# Tuning a minibinder against a CHAD domain protein

Our target was a CHAD domain-containing protein from Porticoccus, possibly a single domain of it. The site lay mostly along one helical stretch, with a neighbouring helix and loop at its side.

Here is the target sequence: MDNFVFQEGDLSAEFNRVVLQQTRLAREQLRSLTSKQLEGIHEARKCFKRLRACYRLLKSADKVTFRQGNQFFRDLSARLSVLRDTEVMSQTLLSLRADNHGLVDTTTFTFDQLERQLVLQQPETIAQAMIQSQLVSDQLGQFLRRYKQAEQPTLDADVLLKALVTSYAASRRSWQRARHSGDDDDCHHWRKCVKYYWYQLRLISLLCPPPKAQLNSLETLCDLLGDHHDLTVLKVQLARVASAEQSLQALIARRQRQLFQDADDLAESLFKRRTGHYAAWLTKRWHKIVS

We began with this 86-residue minibinder, which faced the site with two helices: GKEEYKKQYIKFLEQYLESLKKQIKKLKELIKEMKKLIKEREKSDDEDDKEMIKRFRHRIVYLVFSIKLKEKIIEKVKKKIKRLKK

Here is the predicted structure of the unmutated complex.
């Protein structure tokens, strides 16, 4: 049973069930950080993104609840992000090295220097991760207690459909902006819009299944944009090392262009409908399937 | 020359000492924070809190060892600087 999917029944009840379940899962993942890598942090941050996607469903009907929930989980994710960036950079660096065997010796030296720096910081990074995971876990426990004792949010079909249309429109607009500008910041914004839209479609995938090709293409798009963003993060760190390795910067730029081209190709099919047409299509599909 | 190289090497060693001292200070701050979290939970009967305390105590031992290793390195580097300045 997929716990991040609305089951048949009352939409408000399902919204609240999913929020509680994802919060409990995040807390469990953070408490399991005993002797291994920071994998639980990665899983908890995925839960926070899913929870933010849930709270974004409320935006048109209950802006205060949307803003409070979205900010709460954003802030918790941010407390964990600094510690995760080290792992992502190491993995990205290894991937670049593996794919580019013909690099010059100076590029190899830069990779070795960065890897050595990450290893030397590991005892501090692990201790900080353990501290922050415990503090975030405590806040999640407090959230769960308050949530059960307070008046819970409501969600109806009209609010849900409006949120999906809004997420589709944001994904389409941010795509067009990113393809026009070529900016890493615009591409990162596009990534966030697509991720929320994809999660929201997954939430309704039992009640109103999207075309299967659409979900698969959106997942691939999220992966491509994620890889693109990882390279942006690495590029920033390389600029700070002060040994300006032009061939490595060119390698990163080339790989980002290919990732963006692949993402753009998927977007042509995924976002071909104008927002008004998408809204009409989605509403008709919902009434046909959900009764 | 040889005298300029020696001066540059001493400067490098002095910068290395400062880096080690900063690292020790940071590790001590982390140990203090971890001990605070343990103290807040030491009377709890919750199994998850007991497991957290066990994990944190184990990590503190590792951090104390890391501090002691760095302190030994500092002493060796200080002696090397003294010898080079003679």
């Amino acid at each position: 049973m997929d716990n991040f999917v609305f089951q048949e029944g009352d939409l408000s009840a399902e919204f609240n069930r999913v929020v509680l379940q994802q919060t409990r899962l995040a807390r469990e993942q953070l408490r399991s950080l005993t002797s291994k890598q920071l994998e639980g942090i990665h899983e908890a941050r995925k839960c926070f993104k899913r929870l933010r996607a849930c709270y974004r469903l409320l935006k048109s009907a209950d802006k205060v609840t949307f803003r409070q929930g979205n900010q709460f989980f954003r802030d918790l994710s941010a407390r964990l992000s600094v510690l995760r960036d080290t792992e992502v950079m190491s993995q990205t660096l290894l991937s670049l090295r593996a794919d580019n065997h013909g690099l010059v010796d100076t590029t190899t030296f830069t990779f070795d220097q960065l890897e050595r720096q990450l290893v030397l910081q590991q005892p501090e990074t692990i201790a900080q991760a353990m501290i922050q995971s415990q503090l975030v876990s405590d806040q999640l426990g407090q959230f769960l207690r308050r949530y059960k004792q307070a008046e819970q949010p409501t969600l109806d079909a009209d609010v849900l459909l409006k949120a999906l249309v809004t997420s589709y429109a944001a994904s389409r607009r941010s795509w067009q902006r990113a393809r026009h500008s070529g900016d890493d910041d615009d591409c990162h914004h596009w990534r966030k819009c697509v991720k929320y839209y994809w999660y929201q479609l997954r939430l309704i995938s039992l009640l109103c299944p999207p075309p299967k090709a659409q979900l698969n293409s959106l997942e691939t798009l999220c992966d491509l944009l994620g890889d693109h963003h990882d390279l942006t993060v690495l590029k920033v760190q390389l600029a700070r090392v002060a040994s300006a390795e032009q061939s490595l910067q060119a390698l990163i730029a080339r790989r980002q262009r290919q990732l963006f081209q692949d993402a753009d190709d998927l977007a042509e099919s995924l976002f071909k409908r104008r927002t008004g047409h998408y809204a009409a299509w989605l509403t008709k599909r919902w009434h046909k399937i959900v009764s | 020359g040889k005298e300029e190289y020696k001066k540059q090497y001493i400067k490098f060693l002095e910068q290395y000492l400062e880096s080690l001292k900063k690292q020790i200070k940071k590790l001590k701050e982390l140990i203090k924070e971890m001990k605070k979290l343990i103290k807040e939970r030491e009377k709890s009967d919750d199994e998850d809190d007991k497991e957290m305390i066990k994990r944190f105590r184990h990590r503190i031992v590792y951090l104390v060892f890391s501090i002691k290793l760095k302190e030994k390195i500092i002493e060796k580097v200080k002696k090397k600087i003294k010898r080079l300045k003679k």

Every structure and every shift in binding you will hear about came from computation, and none was measured. Each mutant was made from the current lead, our best design up to that point, and compared with it.

## Lysine in place of Arg41

Arg41, on the binder's first helix, lay against the target's Gln134 and formed a salt bridge with Asp138. With lysine there, computed binding held steady. The Gln134 contact went but the bridge survived, so either positive side chain seemed adequate. We kept arginine.

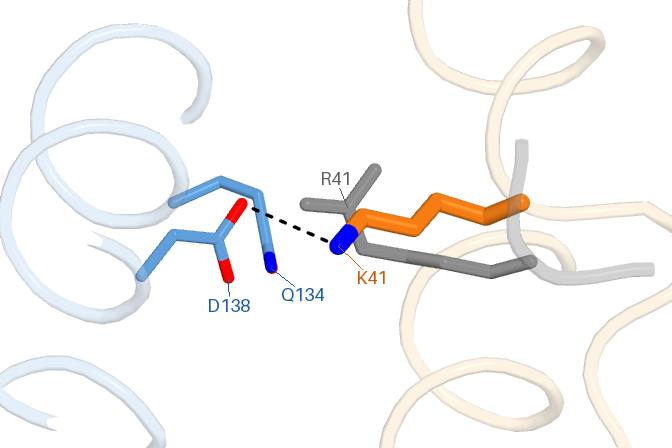
Lysine (orange) in place of Arg41 (gray), with the target's Gln134 and Asp138 in blue. Each close-up shows one of several predicted models, with close polar atoms joined by dashes; a bond that most other predictions lack is treated as absent in the text.

## Tyrosine in place of Arg59

On the second helix, Arg59 touched the target's Met130. Tyrosine was predicted to boost binding, and this mutant became the current lead. It met the target's Ser35, Ile126, Ala127 and Met130 and hydrogen-bonded to the backbone of Pro123. A ring probably suited this largely nonpolar patch better than a charge, even though the binder's Asp49 lost its salt bridge to Arg31.

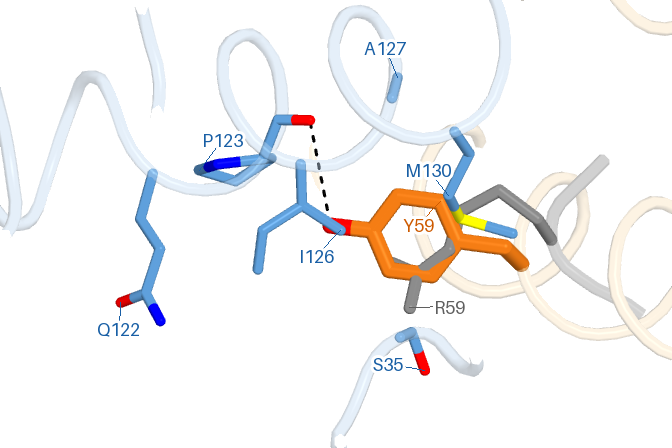
Tyrosine in place of Arg59, among the target's Ser35, Pro123, Ile126, Ala127 and Met130.

## Serine in place of Lys26

Lys26, in the first helix, rested on the target's Glu124. The predicted effect of serine was neutral. Its hydroxyl hydrogen-bonded to that same glutamate, perhaps a fair trade, and lysine stayed.

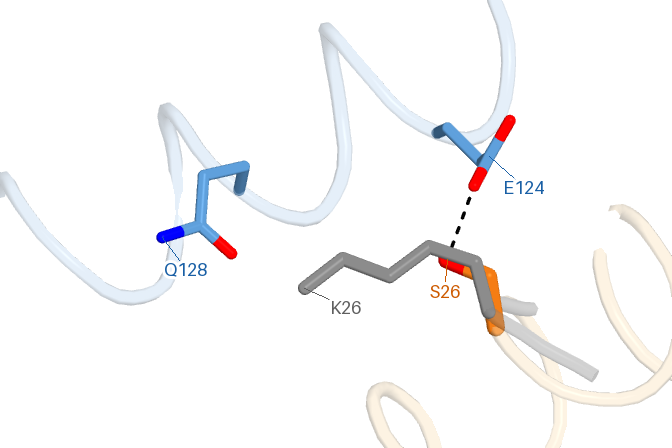
Serine in place of Lys26, near the target's Glu124 and Gln128.

## Glutamate in place of Arg55

From the second helix, Arg55 hydrogen-bonded to the target backbone at Arg31 and Leu33 and leaned on Leu33 and Thr34. Reversing its charge left expected affinity about the same. Glutamate kept only the Thr34 contact, so those hydrogen bonds apparently added little on balance. We retained arginine.

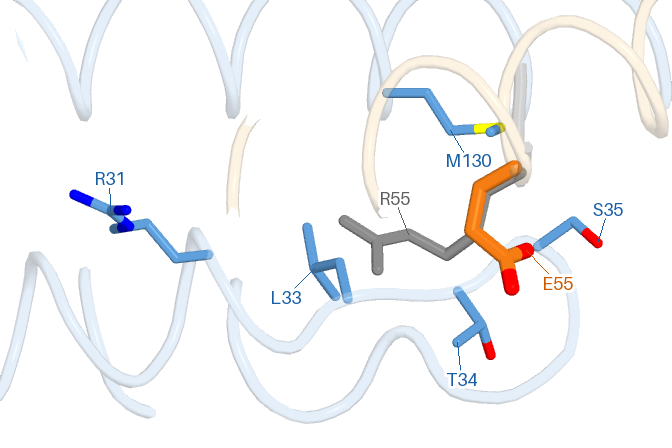
Glutamate in place of Arg55, beside the target's Arg31, Leu33 and Thr34.

## Phenylalanine in place of Ser66

Ser66, farther along that helix, only grazed the target's Pro123. With phenylalanine, computed binding hardly moved. The ring settled on Pro123 and the binder's Asp49 regained its bridge, but its Leu63 left the target's Ala127. Gains and losses may have cancelled, and serine remained.

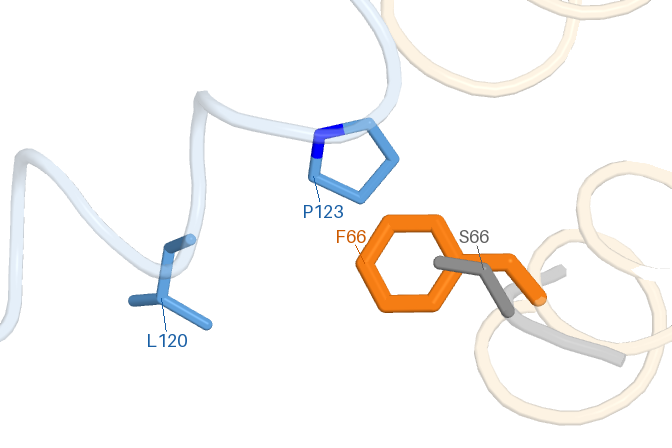
Phenylalanine in place of Ser66, near the target's Leu120 and Pro123.

## Histidine in place of Met52

Met52, also in the second helix, sat against the target's Gln134. Histidine was expected to reduce affinity, so we kept methionine. Yet it touched the target's Arg31, Leu33 and Gln134, hydrogen-bonding to Gln134 and the Arg31 backbone. Nearby, the binder's Asp49 and Phe56 gained contacts while Arg41 and Asp48 lost some. The contacts gave no clear explanation, though a flexible, nonpolar chain may simply have fitted better.

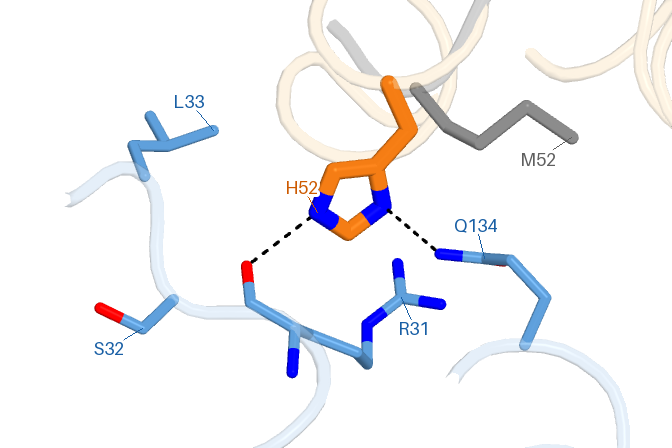
Histidine in place of Met52, with the target's Arg31, Leu33 and Gln134.

## Lysine in place of Leu27

Back on the first helix, Leu27 nestled against the target's Pro123 and Glu124. Lysine sent computed binding sharply down, and leucine stayed. The mutant could not be placed reliably on the target, so we had no contacts to read. A long, charged chain may have been hard to accommodate here.

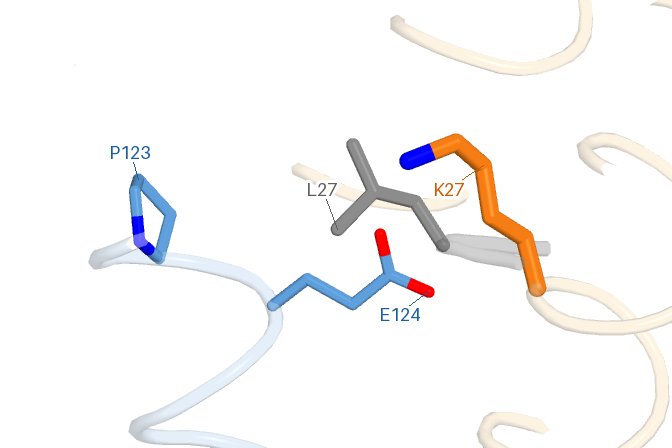
Lysine in place of Leu27, by the target's Pro123 and Glu124.

## Methionine in place of Tyr59

The binder's Tyr59 spanned the target's Ser35, Ile126, Ala127 and Met130 and bonded to the Pro123 backbone. Methionine was predicted to bind about equally well. It reached Pro123, Ile126, Ala127 and Met130 without the hydrogen bond, suggesting that covering the patch mattered most. The current lead kept tyrosine.

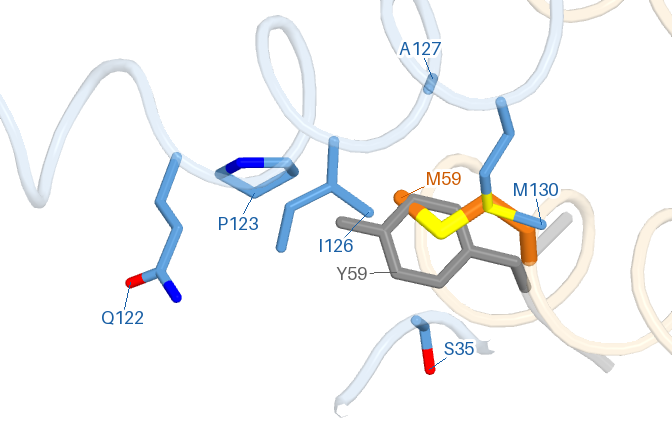
Methionine in place of Tyr59, facing the target's Pro123, Ile126, Ala127 and Met130.

## Leucine in place of Tyr59

Next, leucine replaced the same tyrosine, with its broad footprint from the target's Ser35 to Met130. The predicted effect was strongly negative, and tyrosine stayed. Leucine reached only Ala127 and Met130, and the binder's Arg55 stopped leaning on Leu33. Being nonpolar was apparently not enough without the reach.

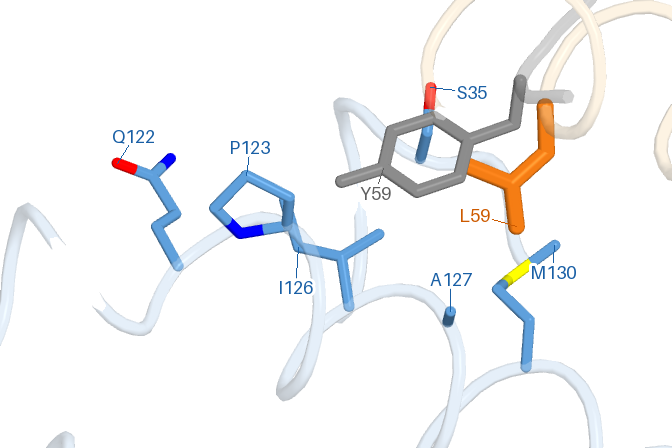
Leucine in place of Tyr59, with the target's Ile126, Ala127 and Met130.

## Isoleucine in place of Tyr59

Isoleucine then took tyrosine's seat over the target's Ile126, Ala127 and Met130. It was predicted to diminish binding greatly and was not carried forward. No trustworthy bound structure emerged. Like leucine, isoleucine is short and branched, and plausibly could not span the patch.

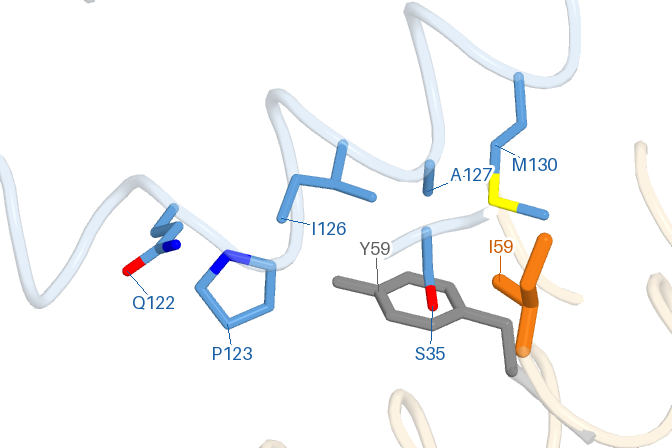
Isoleucine in place of Tyr59, laid onto the earlier design's pose near the target's Ile126, Ala127 and Met130.

## Tryptophan in place of Lys70

Lys70, on the second helix, just brushed the target's Leu120. With tryptophan, computed binding went up, giving us a new current lead that also carried Tyr59. The indole lay on Leu120 and Pro123, likely burying nonpolar surface that lysine had left open. The binder's Gln23 also picked up Leu120 and a hydrogen bond to Glu124, while its Leu63 lost Ala127.

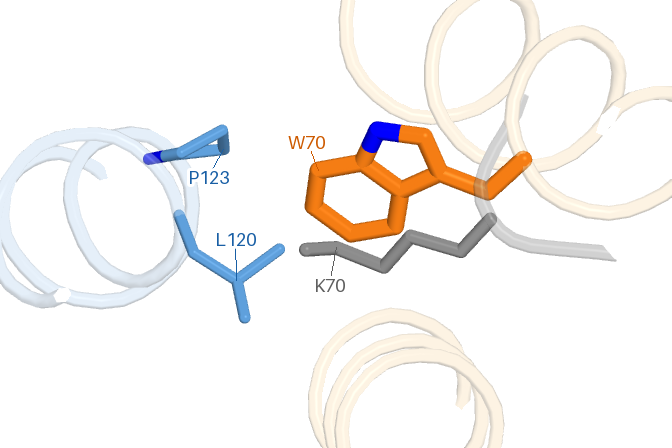
Tryptophan in place of Lys70, at the target's Leu120 and Pro123.

## Histidine in place of Asp48

Early in the second helix, Asp48 lay against the target's Arg31 in a salt bridge. Histidine made no real difference to expected affinity. It touched Arg31 and Leu33, while the binder's Met34 gained Met130 and Tyr59 lost Ser35. The bridge thus looked replaceable, though we kept aspartate.

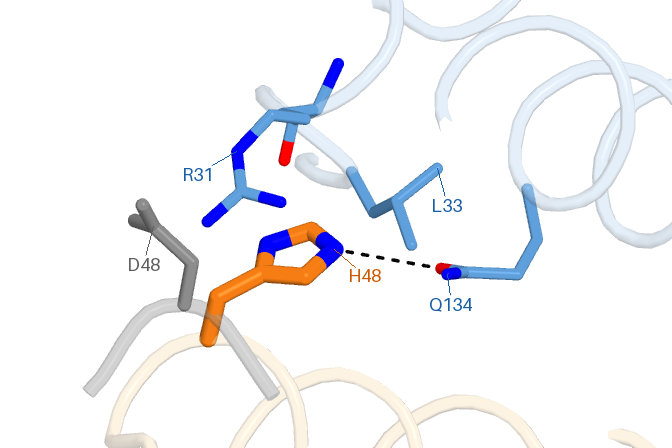
Histidine in place of Asp48, near the target's Arg31 and Leu33.

## Arginine in place of Leu27

We returned to the binder's Leu27, still resting on the target's Pro123 and Glu124. Arginine was expected to reduce affinity severely, so leucine remained. Arginine kept both contacts, and even added a salt bridge to Glu124 and a hydrogen bond to the Leu120 backbone. But the binder's Gln23 lost its bond to Glu124, and Trp70 came off Pro123. The long, charged chain may have crowded its neighbours.

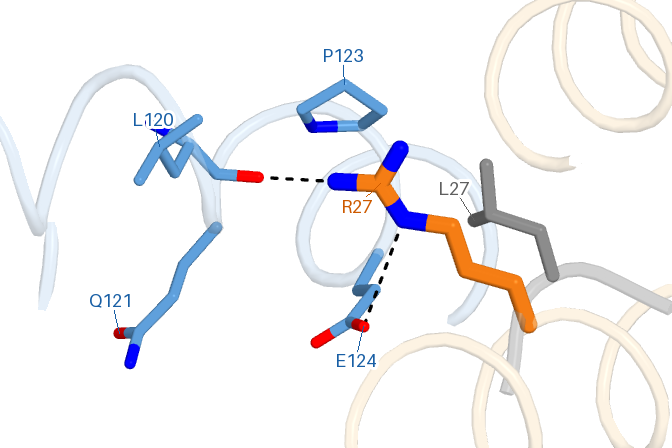
Arginine in place of Leu27, among the target's Leu120, Pro123 and Glu124.

## Asparagine in place of Leu27

What about asparagine for that leucine, over the target's Pro123 and Glu124? Computed binding was essentially unchanged, and we kept leucine. Asparagine scarcely reached either residue. Leucine's own contacts therefore seemed dispensable, and the trouble with lysine and arginine more likely lay in length or charge.

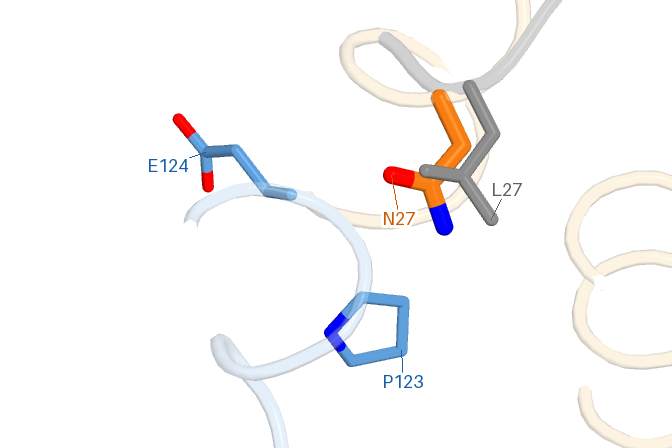
Asparagine in place of Leu27, by the target's Pro123 and Glu124.

## Glutamine in place of Glu33

Glu33, on the first helix, lay along the target's Ile131. For glutamine, the predicted effect was negligible. It made the same contact, which presumably depended on shape more than charge. Glutamate stayed.

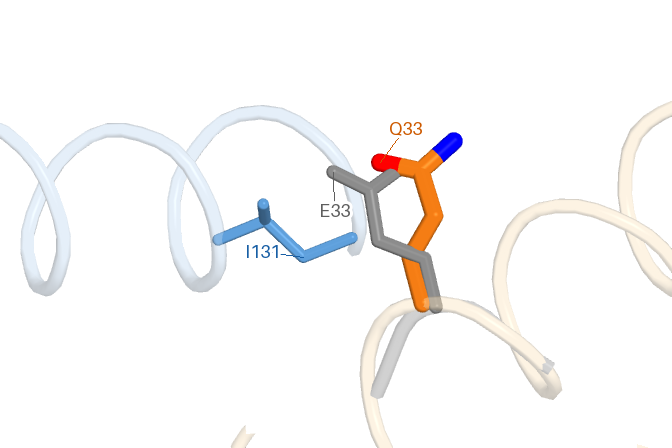
Glutamine in place of Glu33, next to the target's Ile131.

## Alanine in place of Trp70

The binder's Trp70 covered the target's Leu120 and Pro123. Trimming it to alanine was predicted to diminish binding, so we kept tryptophan. Alanine made no lasting contact, and a new hydrogen bond from the binder's Gln23 to the Leu120 backbone did not compensate. This supported the idea that the ring itself contributed.

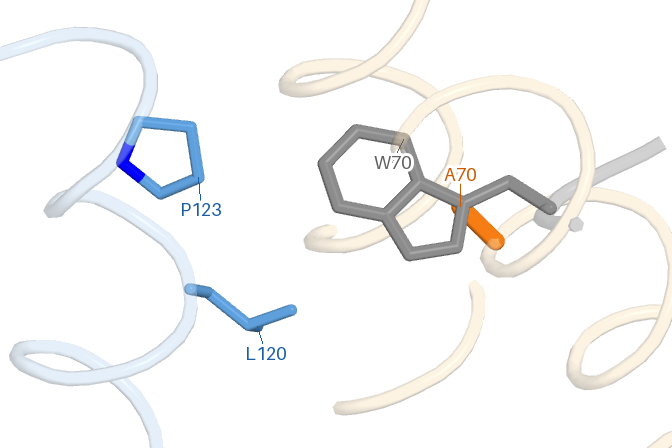
Alanine in place of Trp70, opposite the target's Leu120 and Pro123.

## What this target wants

The best design carried two changes, tyrosine in place of Arg59 and tryptophan in place of Lys70. It was predicted to bind far better than our starting point, with a confidently modelled interface.

Here is its sequence: GKEEYKKQYIKFLEQYLESLKKQIKKLKELIKEMKKLIKEREKSDDEDDKEMIKRFRHYIVYLVFSIKLWEKIIEKVKKKIKRLKK

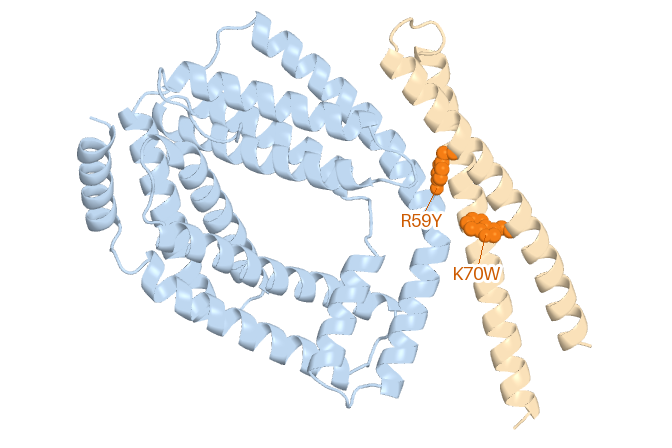
The final complex, with the target pale blue, the binder pale orange and the changed side chains, Tyr59 and Trp70, as orange spheres.

Above all, the predictions favored covering the target's nonpolar surface from Leu120 to Met130. At binder position 59 they favored a long, uncharged side chain, tyrosine or methionine, and at 70 a large ring over Leu120 and Pro123. Methionine was preferred to histidine at 52, and position 27 accepted compact, neutral leucine or asparagine. The binder's Leu30, Met34, Leu37 and Phe56 lined the same target helix but were never varied, while positions 26, 33, 41, 48, 55 and 66 each tolerated the one alternative tried.

The predictions argued against leucine or isoleucine at 59, lysine or arginine at 27, and alanine at 70. And an extra hydrogen bond or salt bridge was, by itself, no promise of better computed binding.